# Reshaping a nanobody against a carrier domain-containing protein

Our target is a carrier domain-containing protein from Actinomycetes: MVVRERLAAMVATASDGAVTAKEALAATVPLSALGVTSLAQMRLIDAVETEFGVEIDLSGEGFDLLDDLDALERYIAASGRSGS

Our starting nanobody, numbered sequentially rather than by an antibody scheme, is: EVQLVESGGGLVQAGGSLRLFCAASGFTEPILLMAWLRQAPGKRREWVAYIGLFGRTKYADSVRDRFTISRDNAKNTVSLQMNSLKPEDTAIYFCAANVVLGRRSLYDEEGWEHWGQGTQVTVSS

Co-folded model of the target and the binder:
Amino acid sequence: MVVRERLAAMVATASDGAVTAKEALAATVPLSALGVTSLAQMRLIDAVETEFGVEIDLSGEGFDLLDDLDALERYIAASGRSGS
Amino acid sequence: EVQLVESGGGLVQAGGSLRLFCAASGFTEPILLMAWLRQAPGKRREWVAYIGLFGRTKYADSVRDRFTISRDNAKNTVSLQMNSLKPEDTAIYFCAANVVLGRRSLYDEEGWEHWGQGTQVTVSS
């Protein structure tokens, strides 16, 4: 499964359909500008951390991940590529 | 008007335990995030732990494995169970709450919108 497409589906679920997966995939603005609310962002954090085993820090840069599927995908890939 | 009221502070010997409570009132929206921060003498307030509306928790490294944050959404309360207390845990402990997910770091005091007046915890050696 392509991770970016899975993330878009997760945005749709977290926003209760306010932002569809197609809208998230096609986005040219931050997801919050499309209607992903603070509540939806909290749901998205929980879902992503659970599914991919990553940790999203709310220290500044982590907020940017919630607005940008490409950034979030790169973050997940980098977390999975760290050496064991 | 929104209020946060802490309780449960006190004097305890090193190695002991305390449980702090914070009651939130007057909020008209769900509280997305609740936290404990602490201020030792002569220092800035530092973040201790936060808990999200759906139970996601995060802890400062210095308290991980010793402190447990929990919340009761029906009562709008947050608590902090503090075990294996050390003298360096001595501080005024503040409850904090946000109703939105802002853009400022939650690990800093500037990331928090609403504050209680604090409760003193003193850990003697």

Every structure and every effect on binding here is a computer prediction, with nothing measured in the lab.

## 1. L32→S, Y50→F and F54→H

We begin with L32→S in the nanobody's CDR1, plus Y50→F and F54→H in CDR2, together predicted to weaken binding sharply. In the parent, our best design so far, L32 rests against the target's S38 and L39, while F54 covers its L39, M42 and R43. Y50 only grazes target L58.

The mutant has no reliable bound structure. Putting polar groups against a partly greasy helix may be the cost, but we cannot separate the swaps. We keep the starting design.

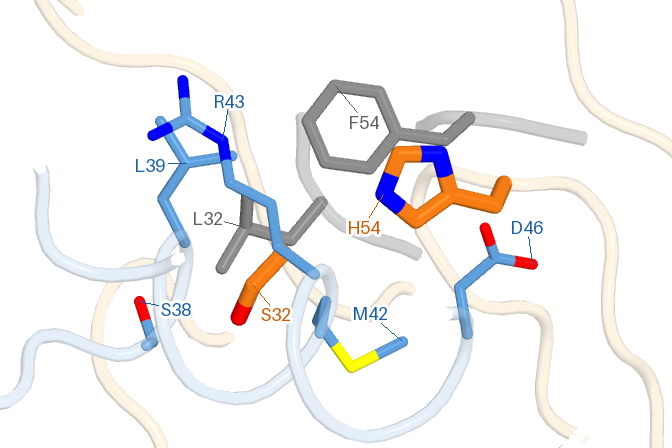
F54→H and L32→S near target S38, L39, M42 and R43, with old side chains gray, new ones orange and target residues blue. These views use one predicted model apiece and draw its polar contacts as dashes; the text follows the consensus of the predictions, so the two can differ.

## 2. L33→R and R103→Y

Next come L33→R in CDR1 and R103→Y in CDR3, and predicted binding is again far weaker. The parent's L33 touches target M42, and its R103 forms a salt bridge with target D67. So we put a charge beside a methionine and remove one beside an aspartate. Either could hurt, but the modelled complex is too uncertain to tell.

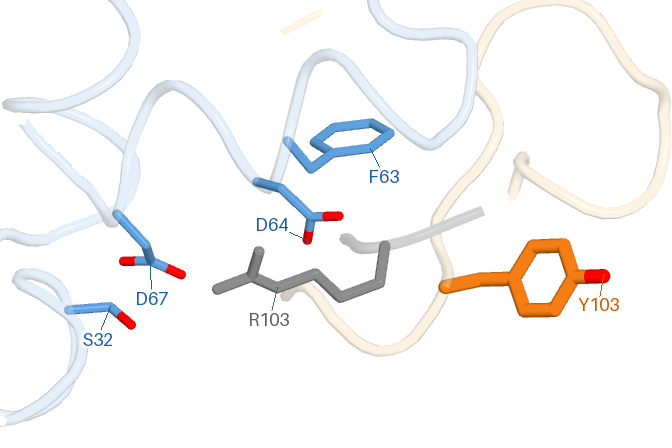
R103→Y near target F63, D64 and D67, with the mutant laid onto the parent's pose.

## 3. Y107→R

A single CDR3 swap, Y107→R, is predicted to weaken binding. The tyrosine hydrogen-bonds to target D57 and lies against both D57 and S59. Arginine makes a salt bridge to D57 but gives up that packing. Opposite charges look attractive on paper, yet here the ring's fit seems to be worth more.

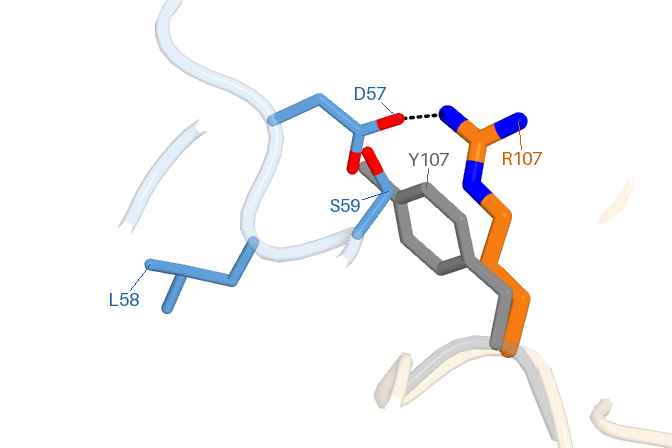
Y107→R beside target D57, L58 and S59.

## 4. L32→I and L106→T

Pair L32→I with L106→T in CDR3, and binding is predicted to weaken. Isoleucine keeps the contacts with target S38 and L39 and adds M42. Threonine keeps leucine's packing and backbone hydrogen bond with target L58, and adds a hydrogen bond to that residue's backbone. These contacts don't explain the loss, and they remind us that more touching need not mean a better design.

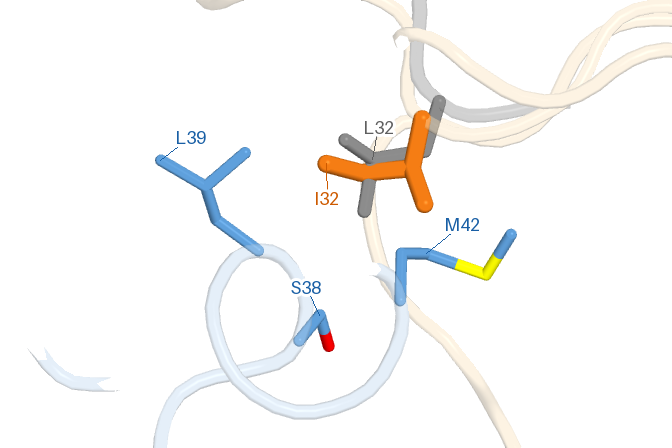
L32→I beside target S38, L39 and M42.

## 5. Y50→F, R103→H and Y107→F

This mutant combines Y50→F, R103→H and Y107→F, and is predicted to weaken binding greatly. With no trustworthy pose, we can only reason from the parent. Phenylalanine lacks the hydroxyl that Y107 can offer target D57, and histidine, shorter and mostly neutral, is unlikely to replace R103's salt bridge with target D67.

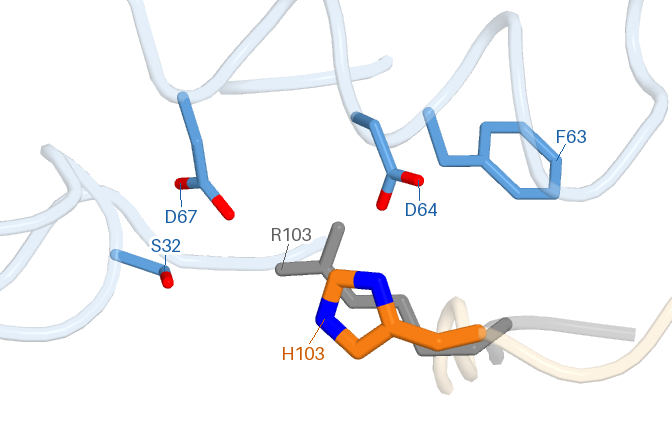
R103→H near target F63, D64 and D67.

## 6. V99→P, R104→Y and Y107→R

Within CDR3, V99→P, R104→Y and Y107→R together give much weaker predicted binding. In the parent, V99 makes no lasting target contact, and R104 just brushes the target's L58 and F63. We already know Y107→R is unfavorable alone. Proline might also distort the loop, though this mutant cannot be placed well enough to check.

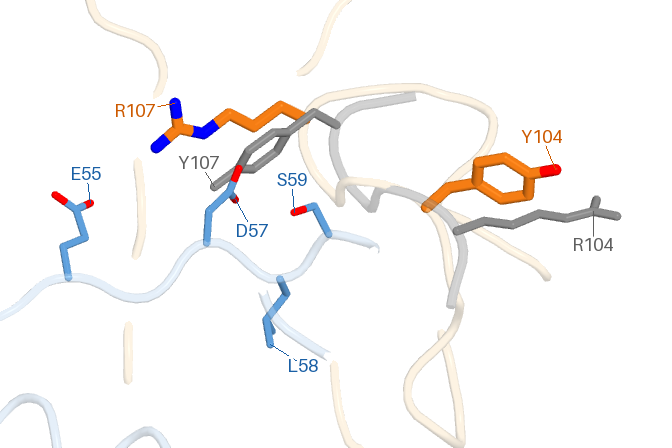
Y107→R and R104→Y near target E55, D57, L58 and S59.

## 7. F54→E

Now take F54→E alone, which is predicted to strengthen binding. Like phenylalanine, glutamate lies against the target's L39 and R43. It loses the contact with M42 but forms a salt bridge with R43. Nearby, the nanobody's R56 gains a salt bridge to target D46, while some packing by its L33, R56 and K58 disappears.

The likely lesson is that matching this arginine's charge outweighs the lost packing. This mutant becomes our parent.

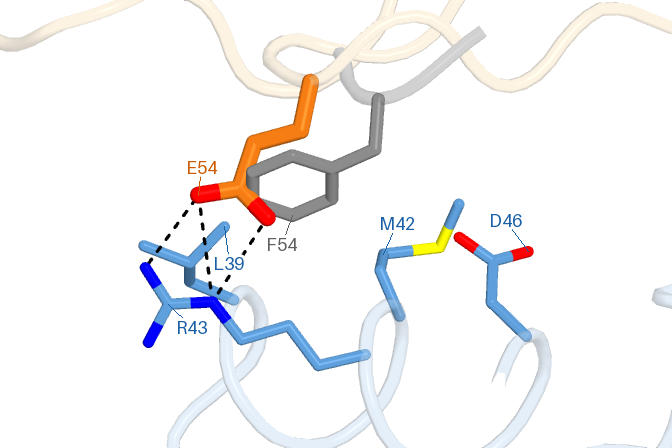
F54→E among target L39, M42, R43 and D46.

## 8. E54→F, R104→Y and Y107→T

On that parent, E54→F, R104→Y and Y107→T are predicted to weaken binding severely. Phenylalanine regains target M42, but the salt bridges to the target's R43 and D46 are gone. The short threonine loses the tyrosine's hold on target D57 and S59. Position 104 stays at the fringe with either residue, so suspicion falls on the other two swaps.

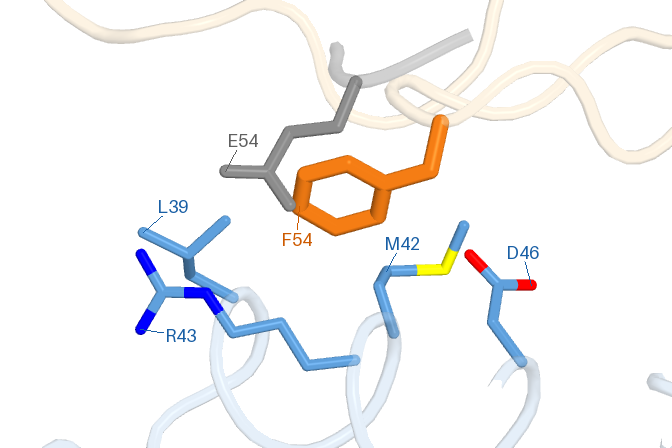
E54→F beside target L39, M42, R43 and D46.

## 9. E54→F, V99→T and Y107→T

Here E54→F and Y107→T come with V99→T, and predicted binding again weakens steeply. The same salt bridges vanish, T107 only skims target S59, and position 99 still has no steady partner. The nanobody's S105 gains a hydrogen bond to the backbone of target S59, apparently too little to compensate. The shared swaps look responsible, in unknown proportion.

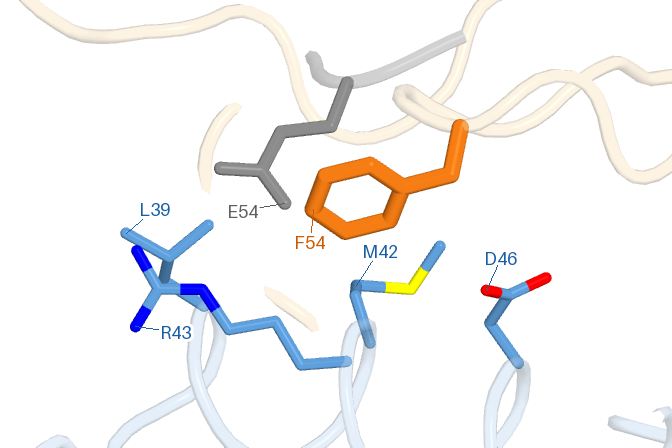
E54→F in this mutant, with target L39, M42, R43 and D46.

## 10. K58→Y

By itself, K58→Y in CDR2 is predicted to weaken binding dramatically. The lysine forms a salt bridge with target E55, whereas tyrosine scarcely reaches the target's I45 and E49. This stretch of the target is acidic, so it probably suits a flexible, positive side chain much better than a neutral ring.

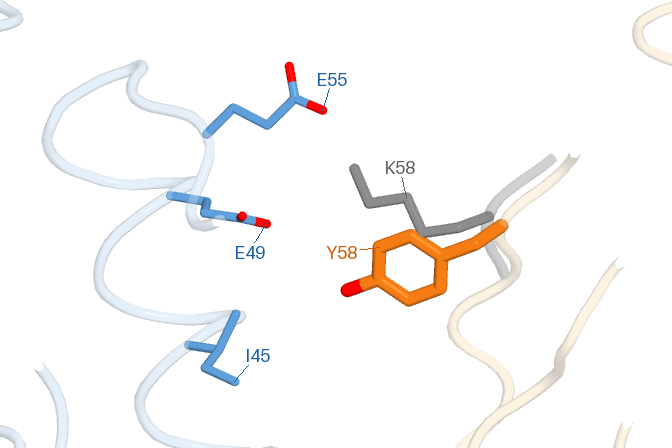
K58→Y near target I45, E49 and E55.

## 11. Y50→F and Y107→W

Two aromatic swaps, Y50→F and Y107→W, are predicted to weaken binding. Locally, things look reasonable. F50 meets the target's M42 and L58, and W107 keeps a hydrogen bond to target D57 while trading S59 for L58.

Farther away, though, the nanobody's R56 loses its hydrogen bond to the backbone of target I56, and R103 loses its bridge to target D67. The new packing may come at the expense of these polar contacts.

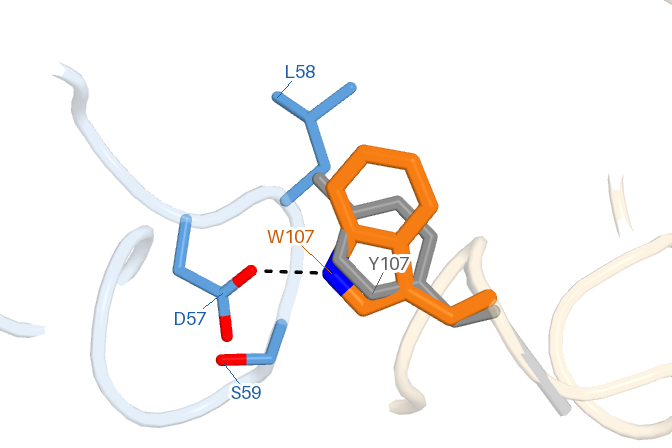
Y107→W beside target D57, L58 and S59.

## 12. L33→Y and N98→L

With L33→Y in CDR1 and N98→L in CDR3, binding is predicted to strengthen. The parent's L33 hardly reaches target M42, but the larger tyrosine settles against it, as do the nanobody's L53 and E54. In exchange, E54 leaves target L39, R56 lets go of target I56, and K58 loses its bridge to target E55.

Better enclosure of the methionine is a plausible reason. Position 98 has no steady target contact either way, but it could shape the loop, so we carry both swaps forward without crediting either alone.

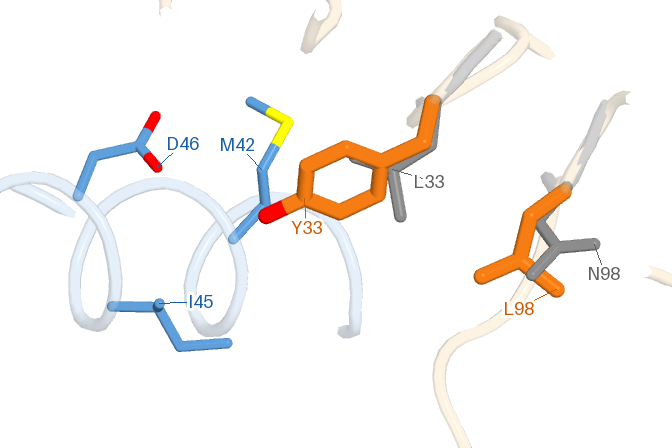
L33→Y and N98→L with target M42, I45 and D46, the old binder laid onto the new pose.

## 13. S105→H

The CDR3 swap S105→H is predicted to weaken binding by a wide margin. In our current parent, serine hydrogen-bonds to target D57. Histidine drops that bond and leans on target S59 instead. Its neighbors R104 and L106 gain contacts with the target's S59 and L58, but the small hydroxyl appears to matter more.

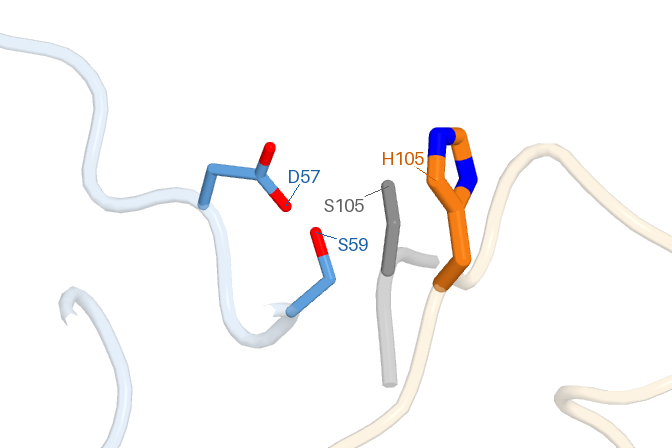
S105→H beside target D57 and S59.

## 14. R104→Y and S105→H

Combining R104→Y with S105→H is also predicted to weaken binding, though less drastically. Histidine now touches target D57 without restoring the hydrogen bond, and the nanobody's L101 loses contact with target L58. Position 104 remains marginal, so its contacts don't explain the milder loss. We keep the serine.

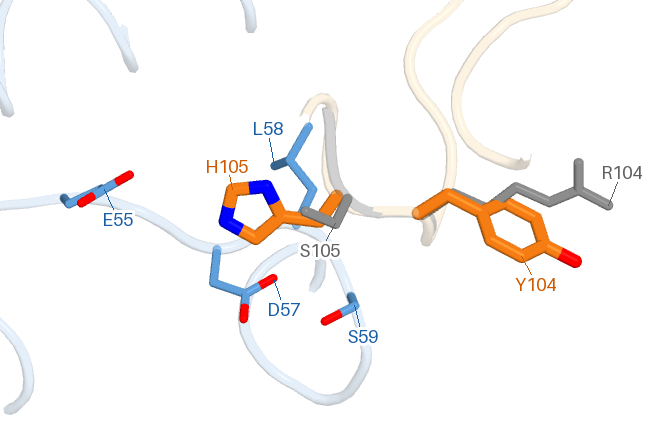
S105→H and R104→Y near target E55, D57, L58 and S59.

## 15. G52→T, R104→Y and W112→Y

Together, G52→T in CDR2 and R104→Y and W112→Y in CDR3 are predicted to strengthen binding. Glycine has no lasting target contact, whereas threonine joins the cluster around target M42. The nanobody's L106 also comes to rest on target L58.

Position 104 still only brushes the target, and 112 has no steady contact before or after. T52 offers the most direct explanation, but no mutant isolates it. All three swaps enter the parent.

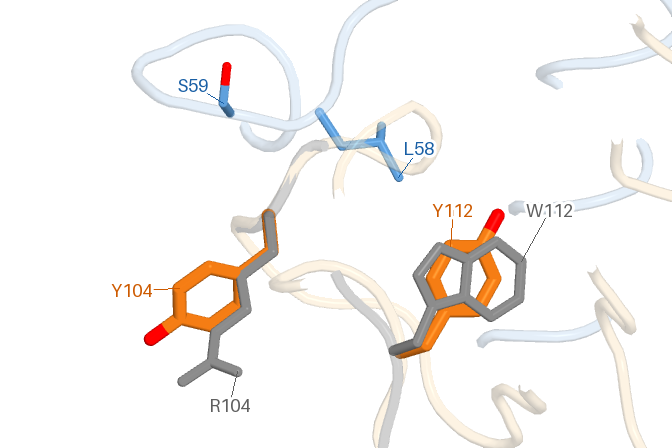
R104→Y and W112→Y, shown with target L58 and S59.

## 16. G102→W and R103→L

The adjacent CDR3 swaps G102→W and R103→L are predicted to weaken binding. In this parent, R103 lies along the target's G60 and F63, hydrogen-bonds to the G60 backbone and forms a salt bridge with D64. Leucine retains only the F63 contact. For all its bulk, tryptophan merely grazes the target, as glycine does, so the lost polar contacts are the likelier cause. The parent stays.

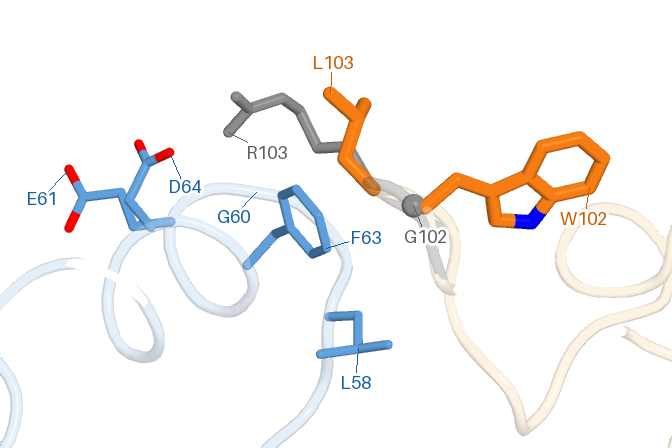
R103→L and G102→W near target L58, G60, F63 and D64.

## What this target wants from a binder

Our best design is mutant 15, which carries L33→Y, G52→T, F54→E, N98→L, R104→Y and W112→Y. Its interface is modelled with confidence, and it is predicted to bind far more strongly than the starting nanobody.

Here is its sequence: EVQLVESGGGLVQAGGSLRLFCAASGFTEPILYMAWLRQAPGKRREWVAYITLEGRTKYADSVRDRFTISRDNAKNTVSLQMNSLKPEDTAIYFCAALVVLGRYSLYDEEGYEHWGQGTQVTVSS

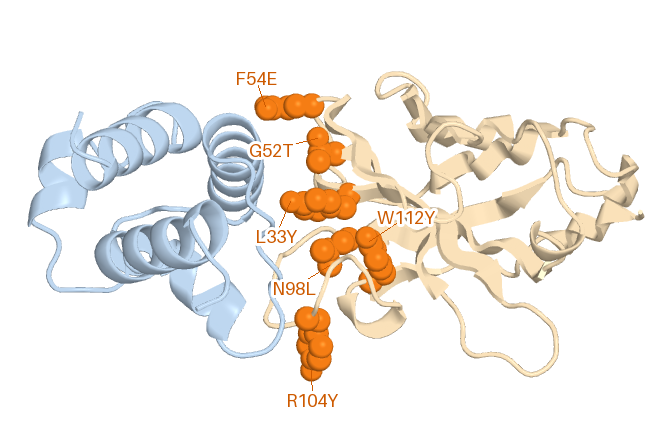
The whole final complex, with the target pale blue, the binder pale orange and side chains that differ from the start as orange spheres.

So what should we take away? First, the predictions favor close packing around the target's M42, supplied by the nanobody's L32, Y33, T52, L53 and E54. Alongside them, L101 sits against the target's S38, Q41 and L58, with a backbone hydrogen bond to S38.

Second, they favor complementary charges. An acid at binder position 54 meets target R43. Long, basic side chains face the target's acids, with R56 reaching D46 and E49, K58 now reaching E49, and R103 reaching D64.

Third, along the target's loop from E55 to S59, they favor a small hydroxyl at binder position 105 for D57, leucine at 106 for L58, and tyrosine at 107, which ends up hydrogen-bonded to E55.

The clearest things to avoid, each tested alone, are tyrosine at binder position 58, histidine at 105 and arginine at 107. The predictions also disfavor serine at 32, arginine at 33 and the loss of R103, although we see those only in combination with other swaps.